Interviewer: A loop phenylalanine, between a proline and a histidine, marks this site on the FeoA-like domain-containing protein of a Terrabacteria-group ferrous iron transporter.

The target: MINALITLHHFDQLEQPVAARLHSLGLTEGSKILLLQRYPFHGPVIIESNHQRIALRYRIFSILTQPPRGNFHGNRTDW

The starting antibody Fv: VH: EVKLLESGGGLVKPGGSLKLSCTASGITSSLYWSSWVRQIPEKRLEWVASINYQGNKNYPDSVAGRFTISRDNVRNILYLQMSSLRSEDTALYYCAREGGHLYWGQGTLVTVSS VL: DIVMTQAAFSNPVTLGTSASISCRSTKSLLFFFDFILLYWYLQKPGQSPQLLIYQLSDRASGVPNRFSSSGSGTDFTLRISRVEAEDVGVYYCAQAVFLTITFGGGTKLEIK

Here is the predicted structure of the unmutated complex.
């Protein structure tokens, strides 16, 4: 499995309970994570942070991995 | 704009083989999952193969050992090699690929009949 | 194996009213404690399938909020408020637990 290092952004776009849950797991704006697994058909995404494996909803992962504001590389926000 | 186009379908006798292709254009990121889904003429949808970014392949028992999914990442082509075809394999075969969104082709018809 | 069951036809609906489409699975679709891997697809006449709803309740891009989905681990409902003529087609539920996908038989939405 090829692990990609990804930086998380856009926590301000999440519902408050969702953001709070991710913060309790040690994930914040600018956190670096390893992408371990993508399940097909808009399925869950498994990441690793601080030696923990965390499952994210596809929607949440998509928000957190959107290009930073000012990125003009096209419409890749949904990966 | 992403476009998927299947080809390679046709009429084949039981026990025969076909190789389907799915070309993709307009994709700007890696395809992390690619799949074949068939539609039996009476509206049933059936998944028949998937391949992920790392090349891991999955099949249902109904086609395991007879169908092989593969891809050419340079040319962005997805393949389905079908062998030992049976009448129940008659269907419209769709390519479905994830490269940001979930995209579907138009399908290519496979008819297995004596 | 997980079997997904749907009635072949919905009750016919009047334009502008609500429709509900039911789906039942033979096993729980729960994954990783709180993910329910239940999906809804629409196939309009002459078109390929399109994803409406993923992971029980998340709408795919471009799907209006008059489409919603709810349910438990084995019993699920797609609800369409203010049905429009372009909503005609066959609605498939599907499950995707364990890197596989299994579709229901489809429910045809009819307008009276």
């Amino acid at each position: 499995m090829i692990n990609a290092l990804i930086t998380l952004h856009h926590f301000d776009q999440l519902e408050q309970p969702v953001a709070a849950r991710l913060h309790s797991l040690g994930l914040t704006e600018g956190s670096k994570i390893l992408l371990l697994q993508r399940y097909p058909f808009h399925g869950p995404v498994i990441i690793e942070s601080n030696h923990q494996r965390i499952a994210l909803r596809y929607r949440i992962f998509s928000i957190l991995t959107q290009p930073p504001r000012g990125n003009f590389h096209g419409n890749r926000t949904d990966w | 704009e992403v476009k998927l186009l299947e080809s390679g379908g046709g009429l084949v006798k039981p026990g025969g083989s076909l190789k389907l292709s799915c070309t993709a254009s307009g994709i700007t990121s890696s395809l992390y999952w690619s799949s074949w889904v068939r539609q039996i003429p009476e509206k049933r949808l059936e998944w028949v193969a998937s391949i992920n970014y790392q090349g891991n392949k999955n099949y249902p028992d109904s086609v395991a050992g007879r169908f092989t999914i593969s891809r050419d990442n340079v040319r962005n082509i997805l393949y389905l090699q079908m062998s030992s075809l049976r009448s129940e394999d008659t269907a419209l075969y769709y390519c479905a690929r994830e490269g940001g969104h979930l995209y579907w082709g138009q399908g290519t018809l496979v008819t297995v009949s004596s | 194996d997980i079997v997904m069951t749907q009635a072949a036809f919905s009750n016919p609906v009047t334009l502008g009213t609500s429709a509900s489409i039911s789906c039942r699975s033979t096993k729980s679709l729960l994954f990783f404690f709180d993910f329910i891997l239940l999906y809804w697809y629409l196939q309009k006449p002459g078109q390929s399938p399109q994803l409406l709803i993923y992971q029980l309740s998340d709408r795919a891009s471009g799907v209006p909020n008059r489409f919603s989905s709810s349910g438990s681990g084995t019993d699920f409902t797609l609800r369409i408020s203010r049905v429009e003529a372009e909503d005609v087609g066959v609605y498939y539920c599907a499950q995707a637990v364990f890197l596989t996908i299994t579709f229901g038989g489809g429910t045809k939405l009819e307008i009276k």

How should I read what follows?

Designer: Every structure and binding effect is a computed prediction, never a measurement. H: and L: mark the antibody's heavy and light chains, numbered sequentially; unprefixed residues are the target's. The reference is the best design so far.

Interviewer: The first trial combines L:p.Phe31Leu, L:p.Phe35Tyr, L:p.Gln55Thr and L:p.Leu99Ile. Both phenylalanines touch Pro44, L:Gln55 hydrogen-bonds to Arg57 and Tyr58, and L:Leu99 meets Tyr39 and Pro40. What happens to binding?

Designer: It is predicted to weaken sharply. No reliable pose emerges, so no single mutation can be blamed.

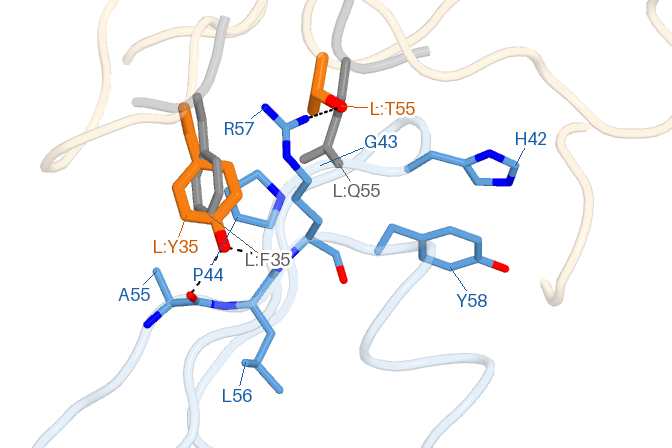
L:p.Phe35Tyr and L:p.Gln55Thr near Pro44, Arg57 and Tyr58, with old side chains gray, new ones orange and target residues blue. Dashes in these pictures mark polar contacts in a single prediction; some don't hold up in repeat predictions, and the text doesn't count them.

Interviewer: Take L:p.Phe35Arg, L:p.Tyr39Phe, L:p.Asp58Glu and L:p.Leu99Phe. The originals respectively cover Ala55 through Arg57, bond to Phe41's backbone, pair with Arg57 and Arg59, and touch Pro40. Where does this variant stand?

Designer: Far behind the reference in predicted binding, with its placement uncertain. An arginine beside Arg57 may be repelled.

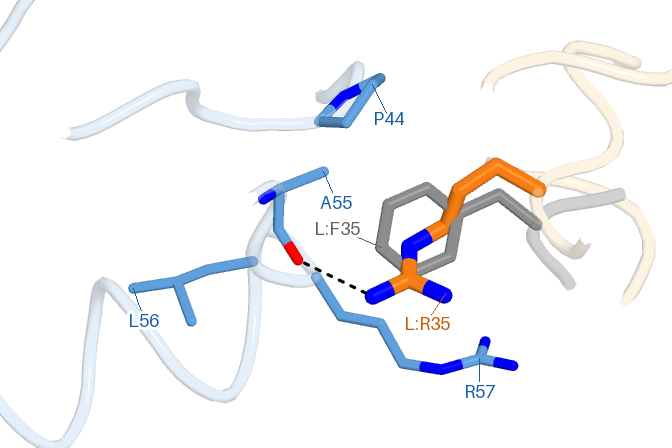
L:p.Phe35Arg with Pro44, Ala55, Leu56 and Arg57.

Interviewer: Consider H:p.Glu98Asp, H:p.Gly100Tyr, H:p.His101Asp and L:p.Phe35Ile. In CDR-H3, the glutamate bonds to Phe41 and His42, the glycine bonds to Tyr58, and the histidine grazes His42. L:Phe35 covers Pro44 and Ala55 through Arg57. What is expected?

Designer: Probably improved binding, so all four carry forward. The hydrogen bonds persist, L:Ile35 gives up Pro44, and framework residues H:Val37 and H:Trp47 now meet Phe41. The shorter acid may seat that ring deeper, though the credit is shared.

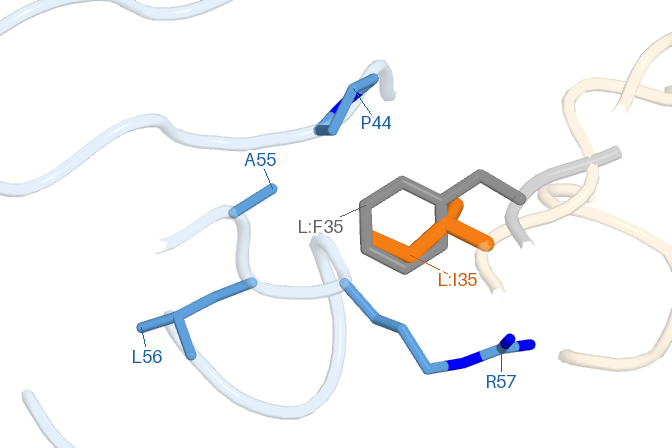
L:p.Phe35Ile beside Pro44, Ala55, Leu56 and Arg57.

Interviewer: H:p.Gly99Ser and L:p.Ser57Asp replace residues hydrogen-bonded to Tyr58 and Arg57, respectively. How would the interaction change?

Designer: It would strengthen, by prediction, and both join the reference. H:Ser99 adds bonds to Arg38 and Asp78, while L:Asp57 forms a salt bridge with Arg57. Another acid plausibly suits that positive patch.

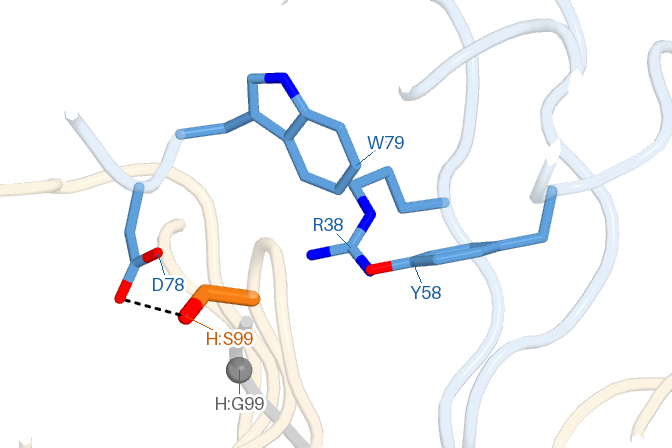
H:p.Gly99Ser with Arg38, Tyr58, Asp78 and Trp79.

Interviewer: Would H:p.Ser50Ala, L:p.Phe31Leu, L:p.Leu37Asp and L:p.Asp58Ser disrupt binding? The serine brushes Phe41, the phenylalanine and leucine lie against Pro44, and the aspartate pairs with Arg57 and Arg59.

Designer: Yes, severe disruption is predicted, leaving no dependable pose. Placing charge against proline while removing salt bridges could be costly.

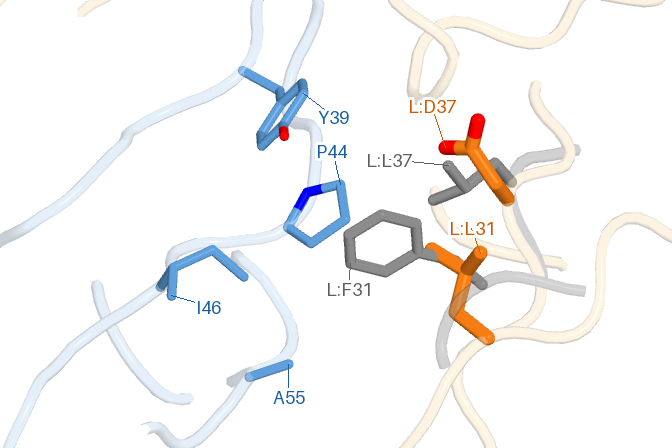
L:p.Phe31Leu and L:p.Leu37Asp near Tyr39, Pro44 and Ile46.

Interviewer: What do H:p.Tyr100Leu and H:p.Tyr103Phe do? H:Tyr100 now lies against Ser62, Arg76, Asp78 and Trp79 and bonds to Gln66; H:Tyr103 skims Asp78.

Designer: They weaken predicted binding. Leucine retains just Trp79 and the backbone bond to Tyr58, and H:Phe103 makes no lasting contact. Leucine probably lacks the reach and polar tip this surface suits.

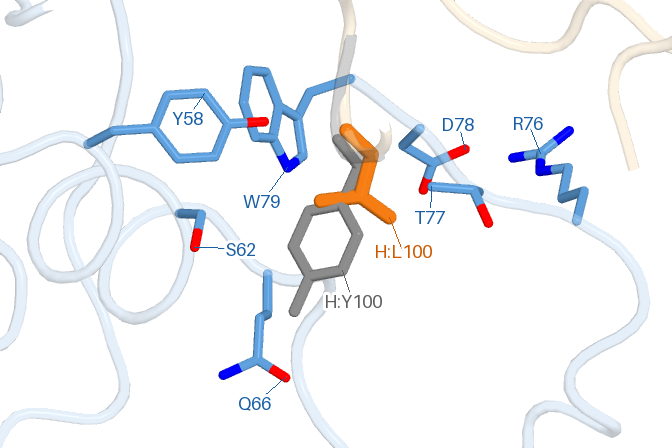
H:p.Tyr100Leu among Tyr58, Gln66, Arg76 and Trp79.

Interviewer: H:p.Trp33Phe and H:p.Tyr100Phe alter the tryptophan bonded to Arg38's backbone and the tyrosine bonded to Gln66. Where does that leave the design?

Designer: Far behind the reference, as modelled. H:Phe33 still covers Arg38 through Pro40, and H:Phe100 meets Pro67 and Trp79, but both side-chain hydrogen bonds vanish. Ring packing alone seems insufficient.

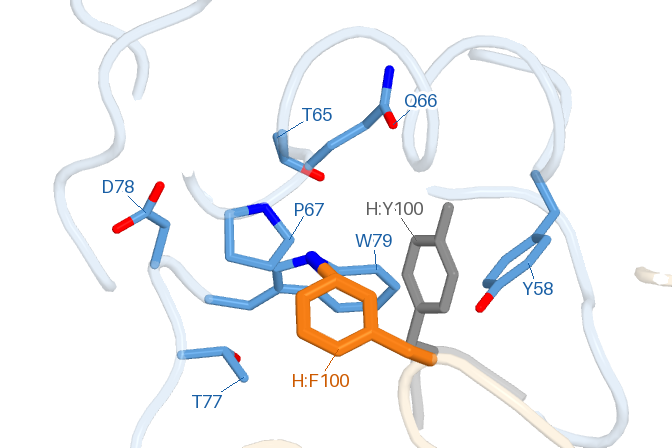
H:p.Tyr100Phe near Gln66, Pro67 and Trp79.

Interviewer: What do you expect from H:p.Asp98Tyr with L:p.Leu37Val? The aspartate salt-bridges Arg38 and bonds to Phe41 and His42; the leucine rests on Pro44.

Designer: Probably much diminished binding. Valine keeps Pro44, but tyrosine trades the acid's network for contacts with His42 and Tyr58. A bulky neutral ring seems a poor partner for the loop's backbone NH groups.

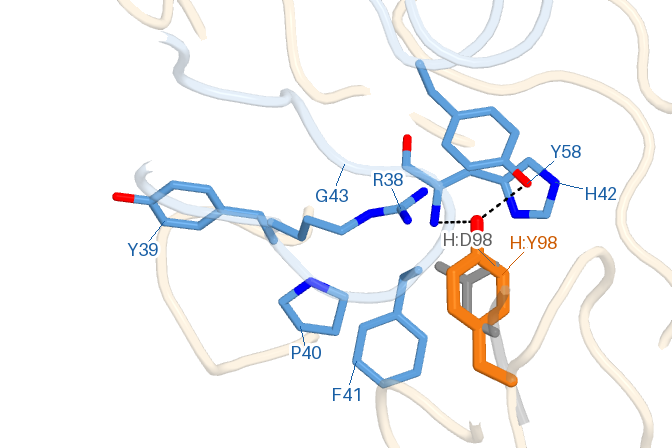
H:p.Asp98Tyr with Arg38, Phe41, His42 and Tyr58.

Interviewer: How would H:p.Asp98Asn with H:p.Tyr100Phe change things? These residues currently engage Arg38 and the Phe41 loop, and Gln66 and the target's tail, respectively.

Designer: Predicted binding would fall steeply. Asparagine keeps the bonds to the loop backbone but loses Arg38 and His42's side chain; phenylalanine touches Arg76 but loses Gln66. Charge likely matters beyond shape, although the missing hydroxyl confounds this.

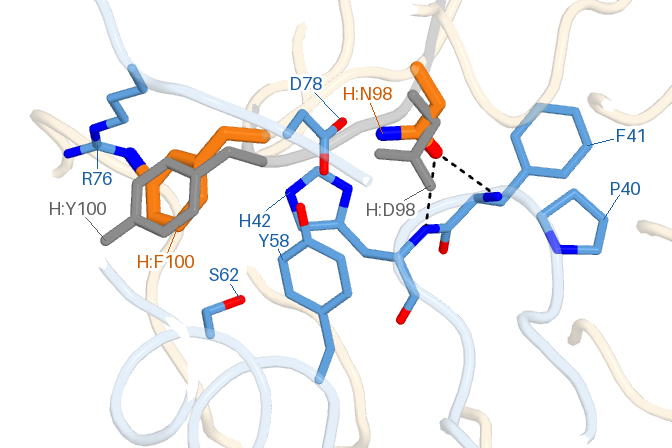
H:p.Asp98Asn and H:p.Tyr100Phe near Phe41, His42 and Arg76.

Interviewer: Would H:p.Tyr100Trp with H:p.Leu102Arg disrupt binding? The tyrosine spans Ser62 to Trp79, and the leucine lightly touches Phe41 and His42.

Designer: Yes, the prediction is weaker binding. Tryptophan only brushes Tyr58, and arginine finds no stable partner. The larger ring may not fit where tyrosine does.

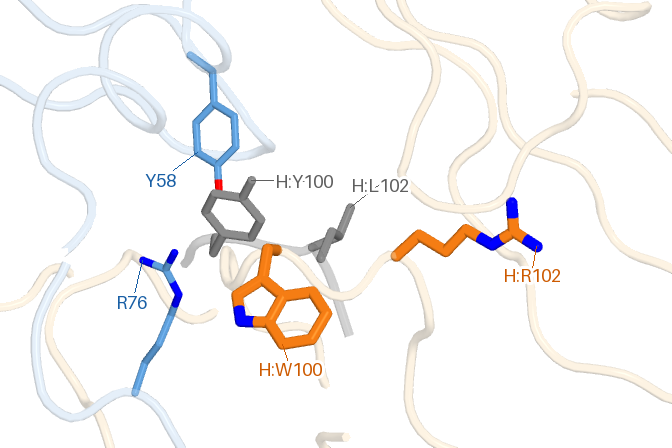
H:p.Tyr100Trp and H:p.Leu102Arg with Tyr58 and Arg76, the old binder overlaid on the new pose.

Interviewer: In CDR-H1, H:p.Ser29Leu and H:p.Leu31Glu replace residues touching Trp79, the leucine also reaching Leu35 and Arg38. What is the effect?

Designer: Modelled binding weakens. H:Leu29 disengages, H:Glu31 only grazes Trp79, and H:Asp98 loses Arg38. Glutamate probably suits these hydrophobic neighbours poorly.

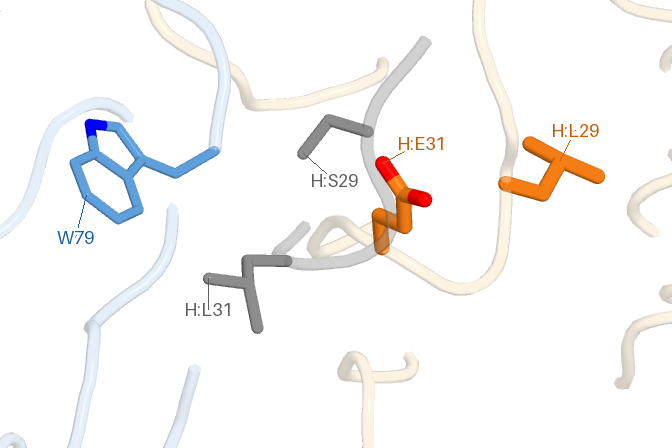
H:p.Ser29Leu and H:p.Leu31Glu near Trp79, the old binder overlaid on the new pose.

Interviewer: H:p.Asp98Ser and H:p.Ser99Lys change the acid holding the Phe41 loop and the serine bonded to Arg38, Tyr58 and Asp78. How does this variant compare?

Designer: It falls far behind in predicted binding. H:Ser98 loses steady contact, and lysine merely skims Arg38 and Tyr58. Swapping negative for positive charge near Arg38 is a likely cause.

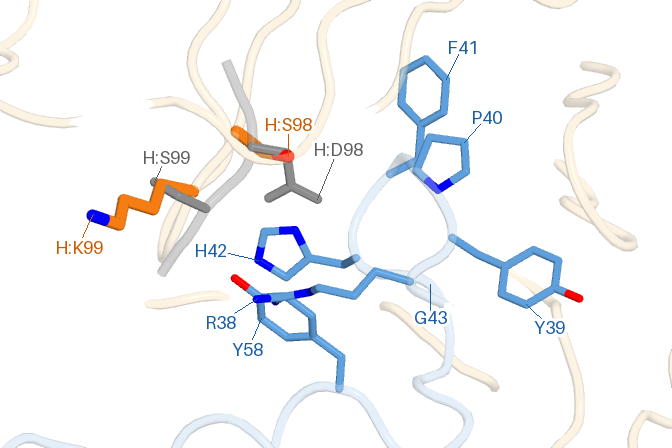
H:p.Asp98Ser and H:p.Ser99Lys with Arg38, Phe41, His42 and Tyr58.

Interviewer: What is expected of H:p.Ser99Pro with L:p.Phe31Ile? The serine has those same bonds; the phenylalanine covers Tyr39, Pro44 and Ile46.

Designer: Probably unchanged binding, so the reference stays. Proline loses the bonds and isoleucine keeps only Tyr39. H:Asp101 gains a bond to His42, but the contacts don't fully explain the tolerance.

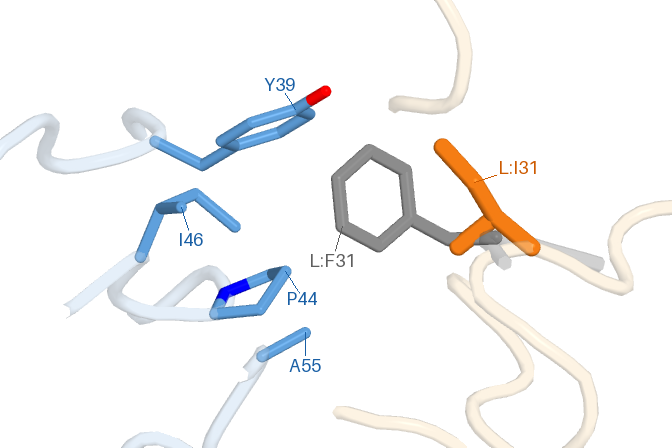
L:p.Phe31Ile with Tyr39, Pro44 and Ile46.

Interviewer: In CDR-L3, L:p.Ala96Asn replaces an alanine without regular contacts, and L:p.Leu99Tyr a leucine against Tyr39. How would the interaction respond?

Designer: It would strengthen in the model, and both are kept. Asparagine bonds to the backbone of Pro40 and Phe41, tyrosine retains Tyr39, and L:Phe33 gains Leu25 and Ile54. The amide plausibly satisfies spare backbone groups, though its contribution isn't isolated.

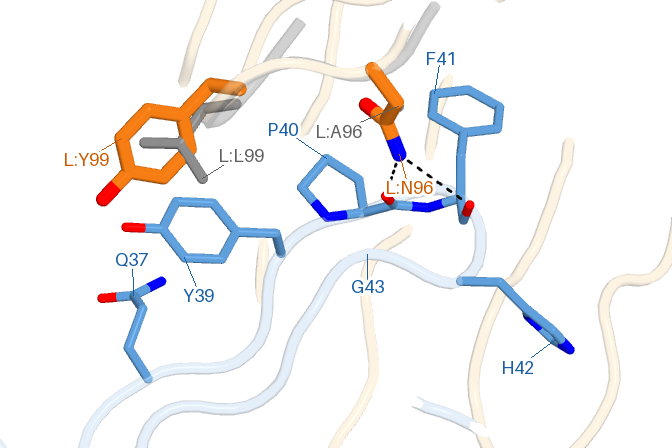
L:p.Ala96Asn and L:p.Leu99Tyr with Tyr39, Pro40 and Phe41.

Interviewer: Would H:p.Ser30Asp, H:p.Leu102Met, L:p.Ile35Pro and L:p.Tyr39Arg disrupt binding? The originals respectively brush Trp79, touch Phe41, cover Ala55 through Arg57, and bond to His42.

Designer: Yes, heavily, by prediction, and no trustworthy pose remains. Proline might distort CDR-L1, or arginine crowd His42.

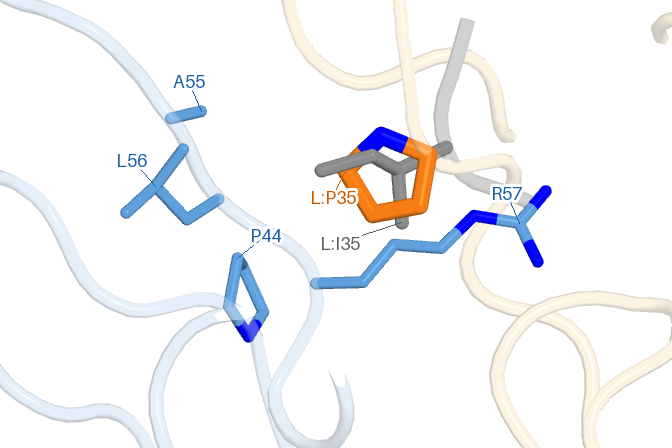
L:p.Ile35Pro beside Ala55, Leu56 and Arg57.

Interviewer: What do H:p.Leu102Ser and L:p.Phe32Ala do? The leucine rests against Phe41; the phenylalanine grazes Ala55.

Designer: Nothing notable; predicted binding holds steady, and neither is kept. Serine brushes His42 instead, and alanine still grazes Ala55. Both large side chains appear dispensable.

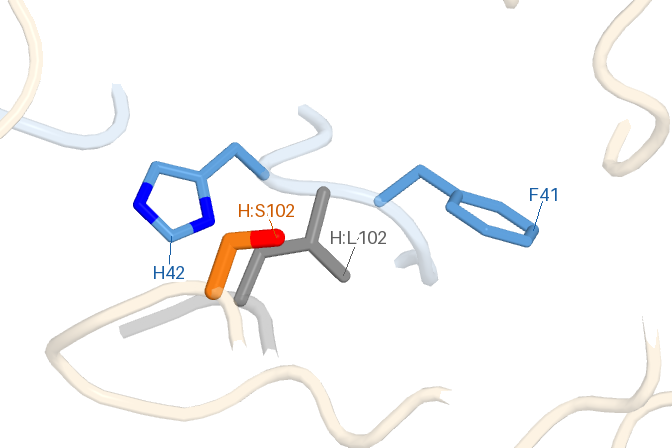
H:p.Leu102Ser with Phe41 and His42.

Interviewer: Which design is best overall?

Designer: The one combining H:p.Glu98Asp, H:p.Gly99Ser, H:p.Gly100Tyr, H:p.His101Asp, L:p.Phe35Ile, L:p.Ser57Asp, L:p.Ala96Asn and L:p.Leu99Tyr. Its predicted binding far exceeds the start's, with a confidently modelled interface.

Its sequences: VH: EVKLLESGGGLVKPGGSLKLSCTASGITSSLYWSSWVRQIPEKRLEWVASINYQGNKNYPDSVAGRFTISRDNVRNILYLQMSSLRSEDTALYYCARDSYDLYWGQGTLVTVSS VL: DIVMTQAAFSNPVTLGTSASISCRSTKSLLFFFDIILLYWYLQKPGQSPQLLIYQLDDRASGVPNRFSSSGSGTDFTLRISRVEAEDVGVYYCAQNVFYTITFGGGTKLEIK

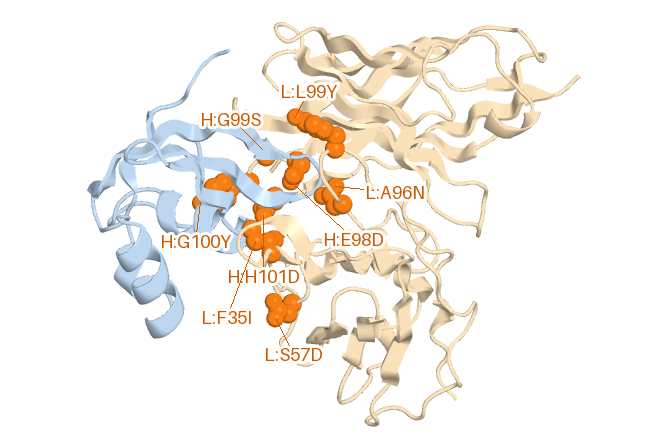
The whole final complex, target pale blue and binder pale orange, with side chains differing from the start as orange spheres.

Interviewer: What does this target want from a binder?

Designer: The predictions favor enclosing Phe41 with hydrophobic residues such as H:Val37, H:Trp47 and L:Ile101, while H:Asp98 and L:Asn96 hydrogen-bond to its loop's backbone. They favor acids facing arginines: H:Asp98 at Arg38, and L:Asp57 and L:Asp58 at Arg57 and Arg59. H:Trp33 and H:Tyr100 supply rings that also hydrogen-bond, and nonpolar L:Ile35 and L:Leu37 suit Ala55 and Pro44.

They disfavor removing the acid from H:Asp98, replacing H:Tyr100 with leucine, phenylalanine or tryptophan, and putting charges on hydrophobic patches or positive residues beside arginines. Every trial changes several positions, so each single-residue preference remains an inference.